Editing a minibinder against a Streptomyces oxidoreductase

The target was indolepyruvate ferredoxin oxidoreductase subunit alpha from an unclassified Streptomyces, possibly just one domain of it: MSYVITASCVDRKDRSCMAACPVDCIDTTDGDRMVYIDAELCIDCGSCLVSCPVDAPKSRGSLDGGEEPFAAINDLWYEDPDAARAEVASHVGEAP

The starting design was an 89-residue minibinder: NSMSVAERLRIVREVIAAFERIGREHPEKAALFRRLIRGARTMLAGIPSGAISRTTILTLKMVYGLLSRALPGVRDELRRLMRRLMRAQ

Structure prediction before any mutation:
Amino acid sequence: MSYVITASCVDRKDRSCMAACPVDCIDTTDGDRMVYIDAELCIDCGSCLVSCPVDAPKSRGSLDGGEEPFAAINDLWYEDPDAARAEVASHVGEAP
Amino acid sequence: NSMSVAERLRIVREVIAAFERIGREHPEKAALFRRLIRGARTMLAGIPSGAISRTTILTLKMVYGLLSRALPGVRDELRRLMRRLMRAQ
């Protein structure tokens, strides 16, 4: 099981999680409103959650219904970043 | 996954070879890379039937993480190899 970056990251992008990740599996670009975890590389250690001041990282097994769509969004970003960005906007609204 | 044991081992060897090449290209960090790469080779050599354990995969992920953080310029190449490895398992 892996961790997922959820909506609390959107337009915050603190990035402490990226520094904390021992396997460097969290990535983003300047054009993105959040960071994304690569579930294929994640080792389920939880360091990202501990480090994030807005508690955006969650274990995939502990997502609630409002957070569940973000599992798919994190996974999609590593295949089609533009589609992932559109999904983020769909769930939290357009960028200001 | 449908990939043969031989194909899976080939990918593991490609990952380790990439780690070794990067270590040679960055002699300023040679002591760190030499120790990490030797550890990975020792684990691979300890799997005589070619079975790839969860511990081996975890160790390769940790070496990848250390290398990609220390040398951001190799990150994309190593990430592609690691994703190939994970898809083979």

The site lay mostly on target loops, where greasy P22, V23, L41 and I43 sat near acidic D24, D27, D38 and E40, with helical E79 alongside. The binder faced it with helices 3 and 4. All structures and outcomes here were computed, and no affinity was measured.

Trial 1 was K61→G/G65→N, which our model suggested greatly hindered recognition of the target. On binder helix 3, K61 had rested against target L41 and hydrogen bonded to the backbone of E40 and L41, while G65 grazed target P22, V23 and D24. The variant could not be placed reliably. Glycine may have removed an anchor, or asparagine crowded a close approach.

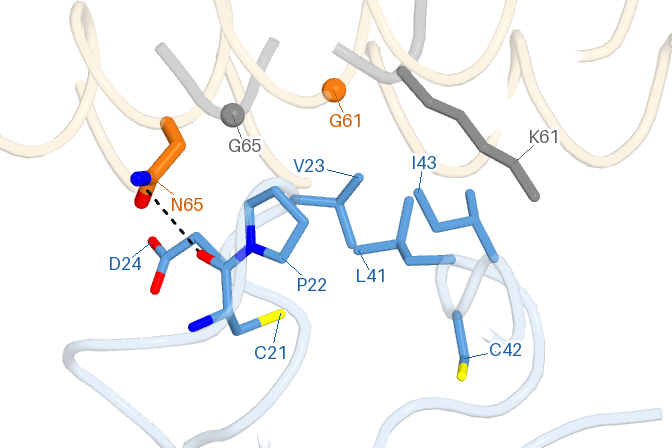
K61→G/G65→N near target V23, D24 and L41, with old side chains gray, new ones orange and target residues blue. Here and below, any dashes link polar atoms that lie close in one sampled model; only those that persist from model to model count as bonds in the text.

In trial 2, the R75→M/R83→K variant lost much predicted strength against the running best. These helix 4 arginines had formed salt bridges, R75 with target D24 and D27, and R83 with target D38, E40 and E79. No dependable pose emerged. Methionine lacks charge, and lysine offers fewer hydrogen bonds than arginine, so either could have mattered.

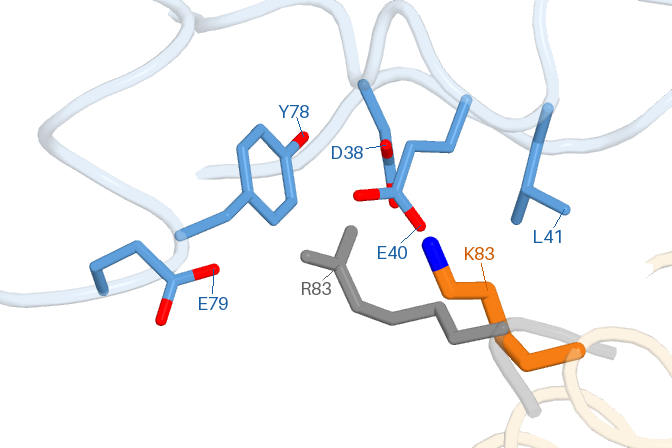
R83→K, overlaid on the earlier pose, near target D38, E40 and E79.

With R69→E/R75→Y/R83→M in trial 3, the modelled interaction was badly undermined. R69, on binder helix 3, had donated hydrogen bonds to the backbone of target M18, A19 and C21 and leaned on D24. Glutamate cannot donate those bonds and would probably repel D24, while the other edits removed salt-bridging charges. The docking became uncertain.

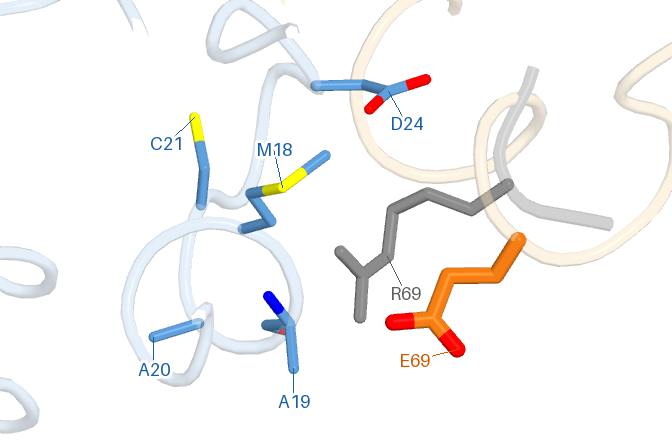
R69→E, overlaid on the earlier pose, near target M18, A19, C21 and D24.

Trial 4 was K29→L/I52→V, which our model suggested left recognition about the same. Both positions sat in binder loops and made no lasting target contact before or after. The starting design remained the running best.

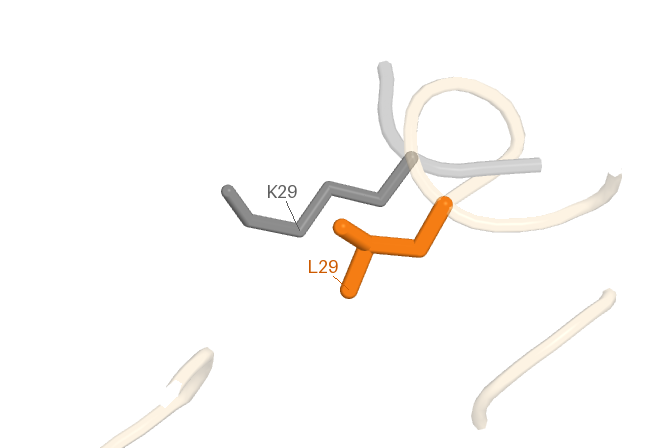
K29→L, with no target residue near enough to draw.

In trial 5, the L58→T/R79→W/R83→K variant fell far below the running best in predicted strength. Binder L58, on helix 3, had lain against target I43. Binder R79, on helix 4, had paired with target D27 and bonded to the D24 backbone. Tryptophan cannot replace that salt bridge, but with several edits and no trustworthy pose, the cause stayed open.

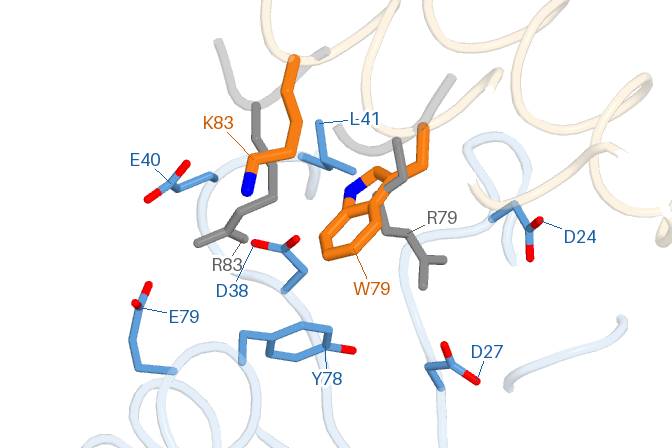
R79→W/R83→K, overlaid on the earlier pose, near target D24, D27, D38, E40 and E79.

With L66→F/S68→V/R83→N in trial 6, the modelled interaction was undermined. On binder helix 3, L66 had made no regular target contact, but S68 had hydrogen bonded to target D24. Valine has no hydroxyl for that job, and asparagine has no charge for R83's acidic partners. The variant's placement was unresolved.

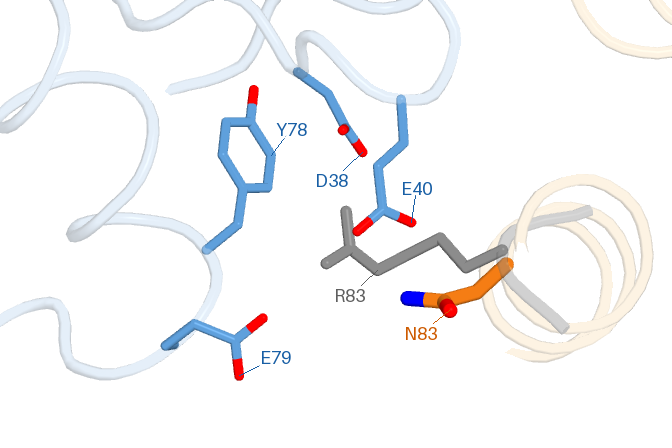
R83→N, overlaid on the earlier pose, near target D38, E40 and E79.

Trial 7 was I22→L/L58→T/G65→A, and our model suggested little change in recognition. Binder position 22, on helix 1, stayed clear of the target. Threonine only brushed target I43, while alanine settled against target V23. Elsewhere, binder R69 gained a salt bridge to target D24, and R83 lost its bridge to target E40. Gains and losses may have cancelled, and the edits were not kept.

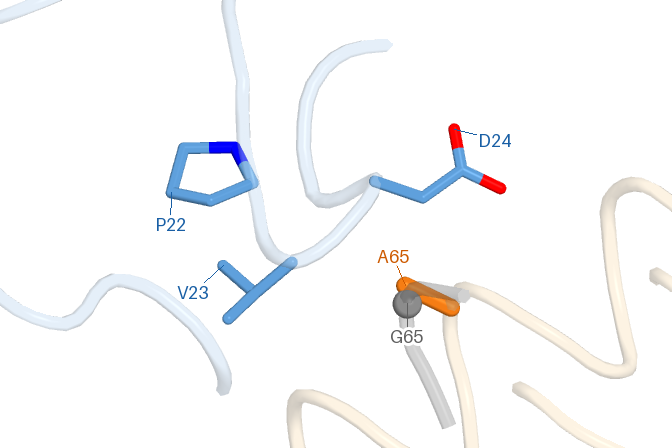
G65→A beside target P22, V23 and D24.

In trial 8, the Y64→E/R87→K variant was predicted to be far weaker than the running best. Y64, on binder helix 3, had covered target V23 and L41 and bonded to the D24 backbone. R87, on helix 4, had bridged target E40 and E79. No convincing pose remained. Replacing a ring with an acid over greasy residues plausibly hurt, though the shorter lysine may have too.

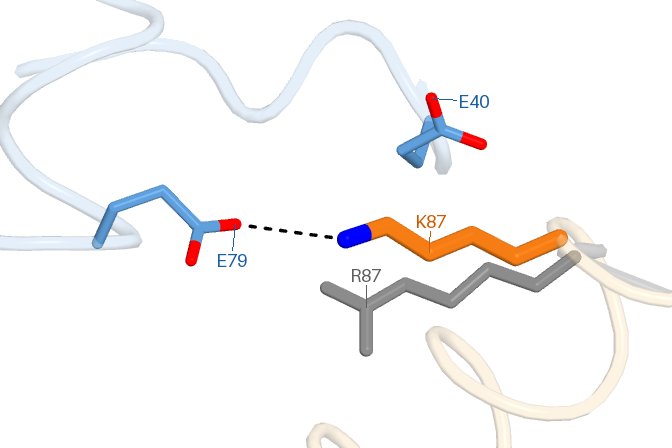
R87→K near target E40 and E79.

With M62→D/R83→V/R87→K in trial 9, the modelled interaction was severely undermined. M62, on binder helix 3, had rested on target P22. Valine at 83 could not pair with the target's acids, and lysine altered the neighboring arginine too. Without a reliable pose, the contributions could not be separated.

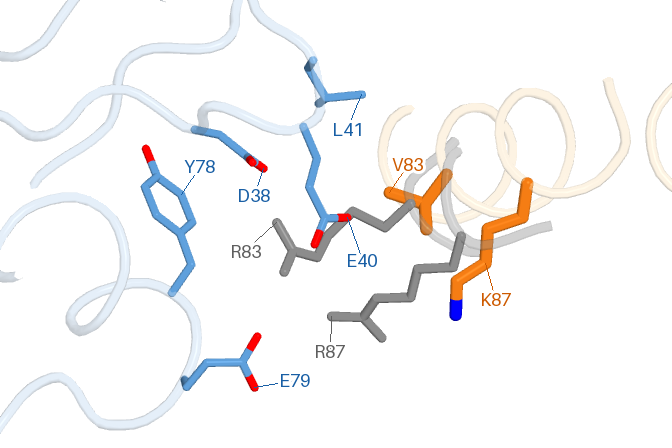
R83→V/R87→K, overlaid on the earlier pose, near target D38, E40 and E79.

Trial 10 was K61→R/R83→D/R87→Q, which our model suggested sharply hindered recognition. Binder position 61 kept its charge, but the end of helix 4 traded its arginines for an acid and a neutral amide. Repulsion from target D38, E40 and E79 was a plausible cause, though no firm pose was available to check.

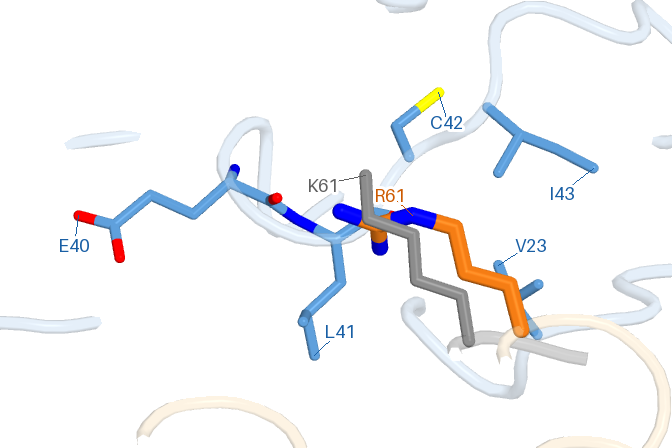
K61→R, overlaid on the earlier pose, near target V23, E40, L41 and I43.

In trial 11, the Y64→N/R69→Q/R83→A variant lost a great deal of predicted strength against the running best. The binder gave up the ring over target V23 and L41, plus the positive charges beside target D24 and D38. Its docking was uncertain, perhaps because the smaller, neutral replacements loosened both helices' hold.

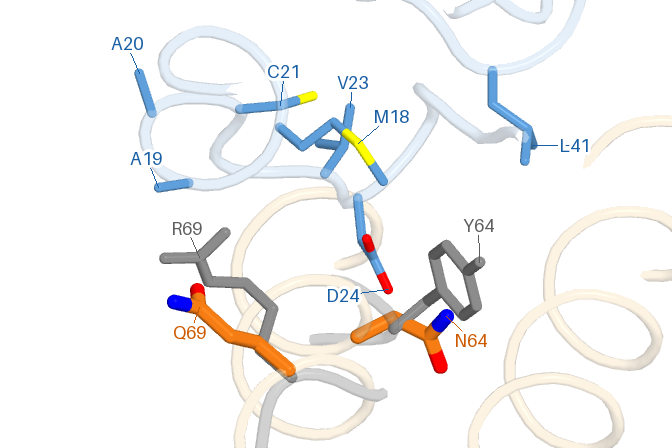
R69→Q/Y64→N, overlaid on the earlier pose, near target M18, C21, V23 and L41.

With K61→R/R69→K in trial 12, the modelled interaction was undermined. Both helix 3 positions stayed positive, yet no secure placement emerged. The original residues had bonded to the target backbone, so reach and hydrogen bond geometry probably mattered beyond charge at one or both.

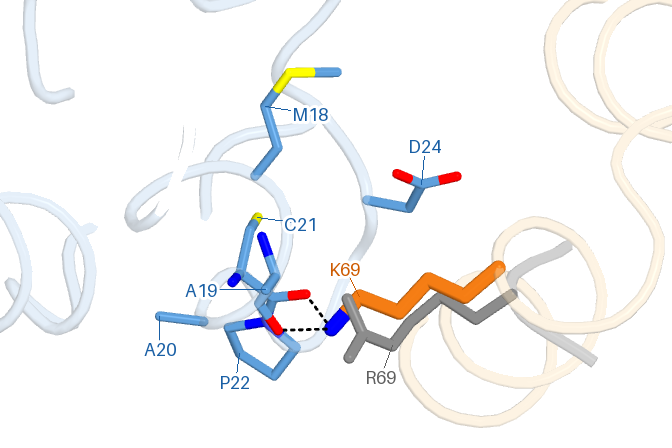
R69→K near target M18, A19, C21 and D24.

Trial 13 was A18→E/R34→D/M62→E, which our model suggested greatly enhanced recognition, making it the running best. Binder positions 18 and 34, on helices 1 and 2, had no persistent target contact either way. E62 merely skimmed target P22 and V23, where methionine had rested on P22. Binder K61 gained packing against target V23, and R79 against target Y78, but some backbone hydrogen bonds vanished and binder D76 came close to like-charged target D27. These contacts did not explain so large a gain, and no edit could be singled out.

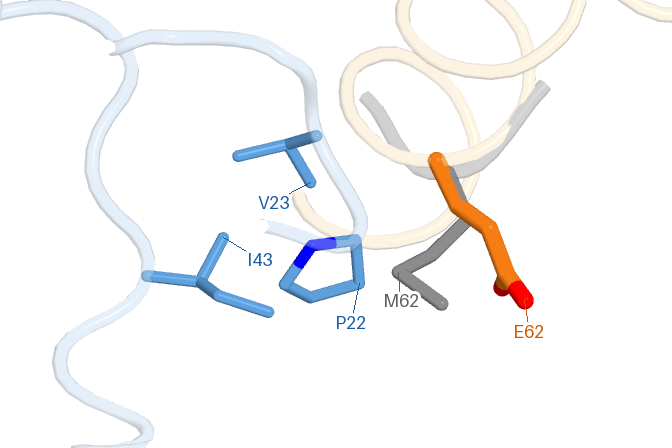
M62→E beside target P22, V23 and I43.

In trial 14, the K29→L/D76→R variant gained predicted strength over the running best and replaced it. On binder helix 4, R76 turned the like-charge encounter with target D27 into a salt bridge and bonded to the backbone of target T28. Binder R79 also picked up target L41. The charge reversal was the likelier cause, since binder L29 stayed off the target and had appeared in the neutral trial 4, although neither edit was tested alone.

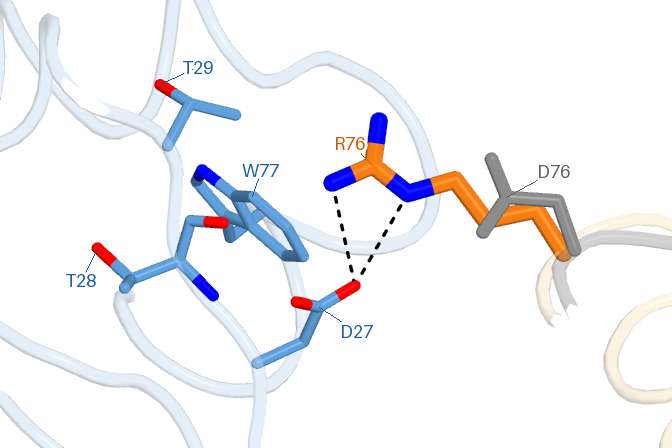
D76→R near target D27, T28, T29 and W77.

With I22→L/T59→L/G65→A in trial 15, the modelled interaction was undermined. Binder positions 22 and 59 stayed out of steady contact, and alanine again met target V23. Binder K61 shifted its backbone bond from target E40 to L41 and left I43, while Y64 gained contact with target D24 and S68 lost its packing there. Helix 3 may have been nudged, but trial 7 had tolerated two of these edits, so alanine alone could not be blamed.

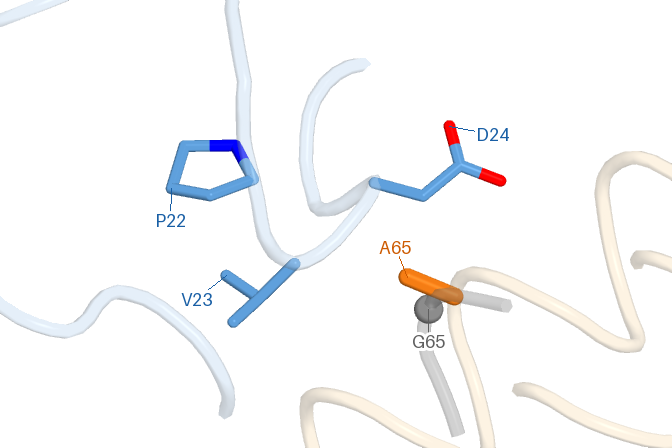
G65→A next to target P22, V23 and D24.

Trial 16 was R75→E/R83→H, which our model suggested strongly hindered recognition. Binder R75 had bridged target D24 and D27 and bonded to the I26 backbone, whereas glutamate placed a negative charge beside D27. Binder H83 hydrogen bonded to target D38 and touched E40 and L41, but lacked arginine's salt bridges to D38 and E79. Both edits probably eroded the charge match.

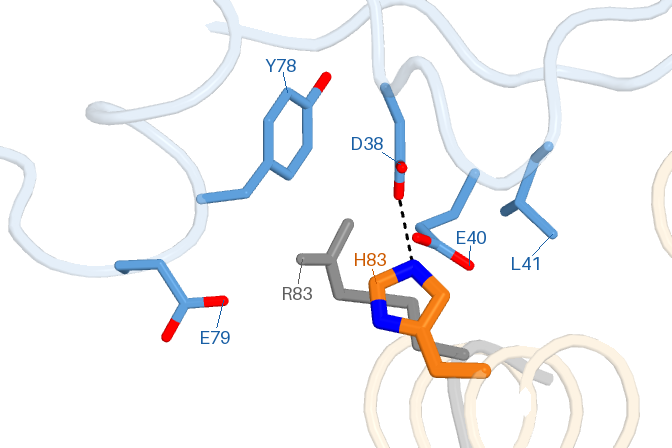
R83→H near target D38, E40, L41 and E79.

The best design overall came from trial 14 and carried A18→E/K29→L/R34→D/M62→E/D76→R. Its modelled interface was confident, and its predicted binding was far better than the start's.

The final sequence was: NSMSVAERLRIVREVIAEFERIGREHPELAALFDRLIRGARTMLAGIPSGAISRTTILTLKEVYGLLSRALPGVRRELRRLMRRLMRAQ

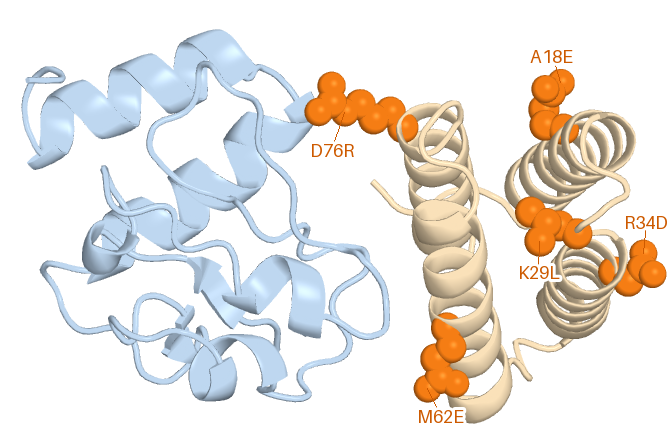
The final complex, with the target pale blue, the binder pale orange and side chains that differ from the start as orange spheres.

The predictions favored a binder that met this target's acids with arginines on helix 4: R75, R76 and R79 around target D27, with R75 also reaching D24, and R83 and R87 at target D38, E40 and E79. On helix 3, they favored R69 and the S68 hydroxyl at target D24, with R69 and K61 donating bonds to the target backbone. Binder L58, Y64, M82 and the long stem of K61 covered the greasy patch of target V23, L41 and I43. Position 58 accepted threonine in one variant, position 62 did not need methionine, and enlarging G65 brought no predicted gain.

The predictions argued against acids facing the target's acids, against losing the Y64 ring, and against assuming that lysine and arginine were interchangeable. Every variant that replaced R83 fared worse, but each carried other edits, so that lesson, like the others, rested on combinations.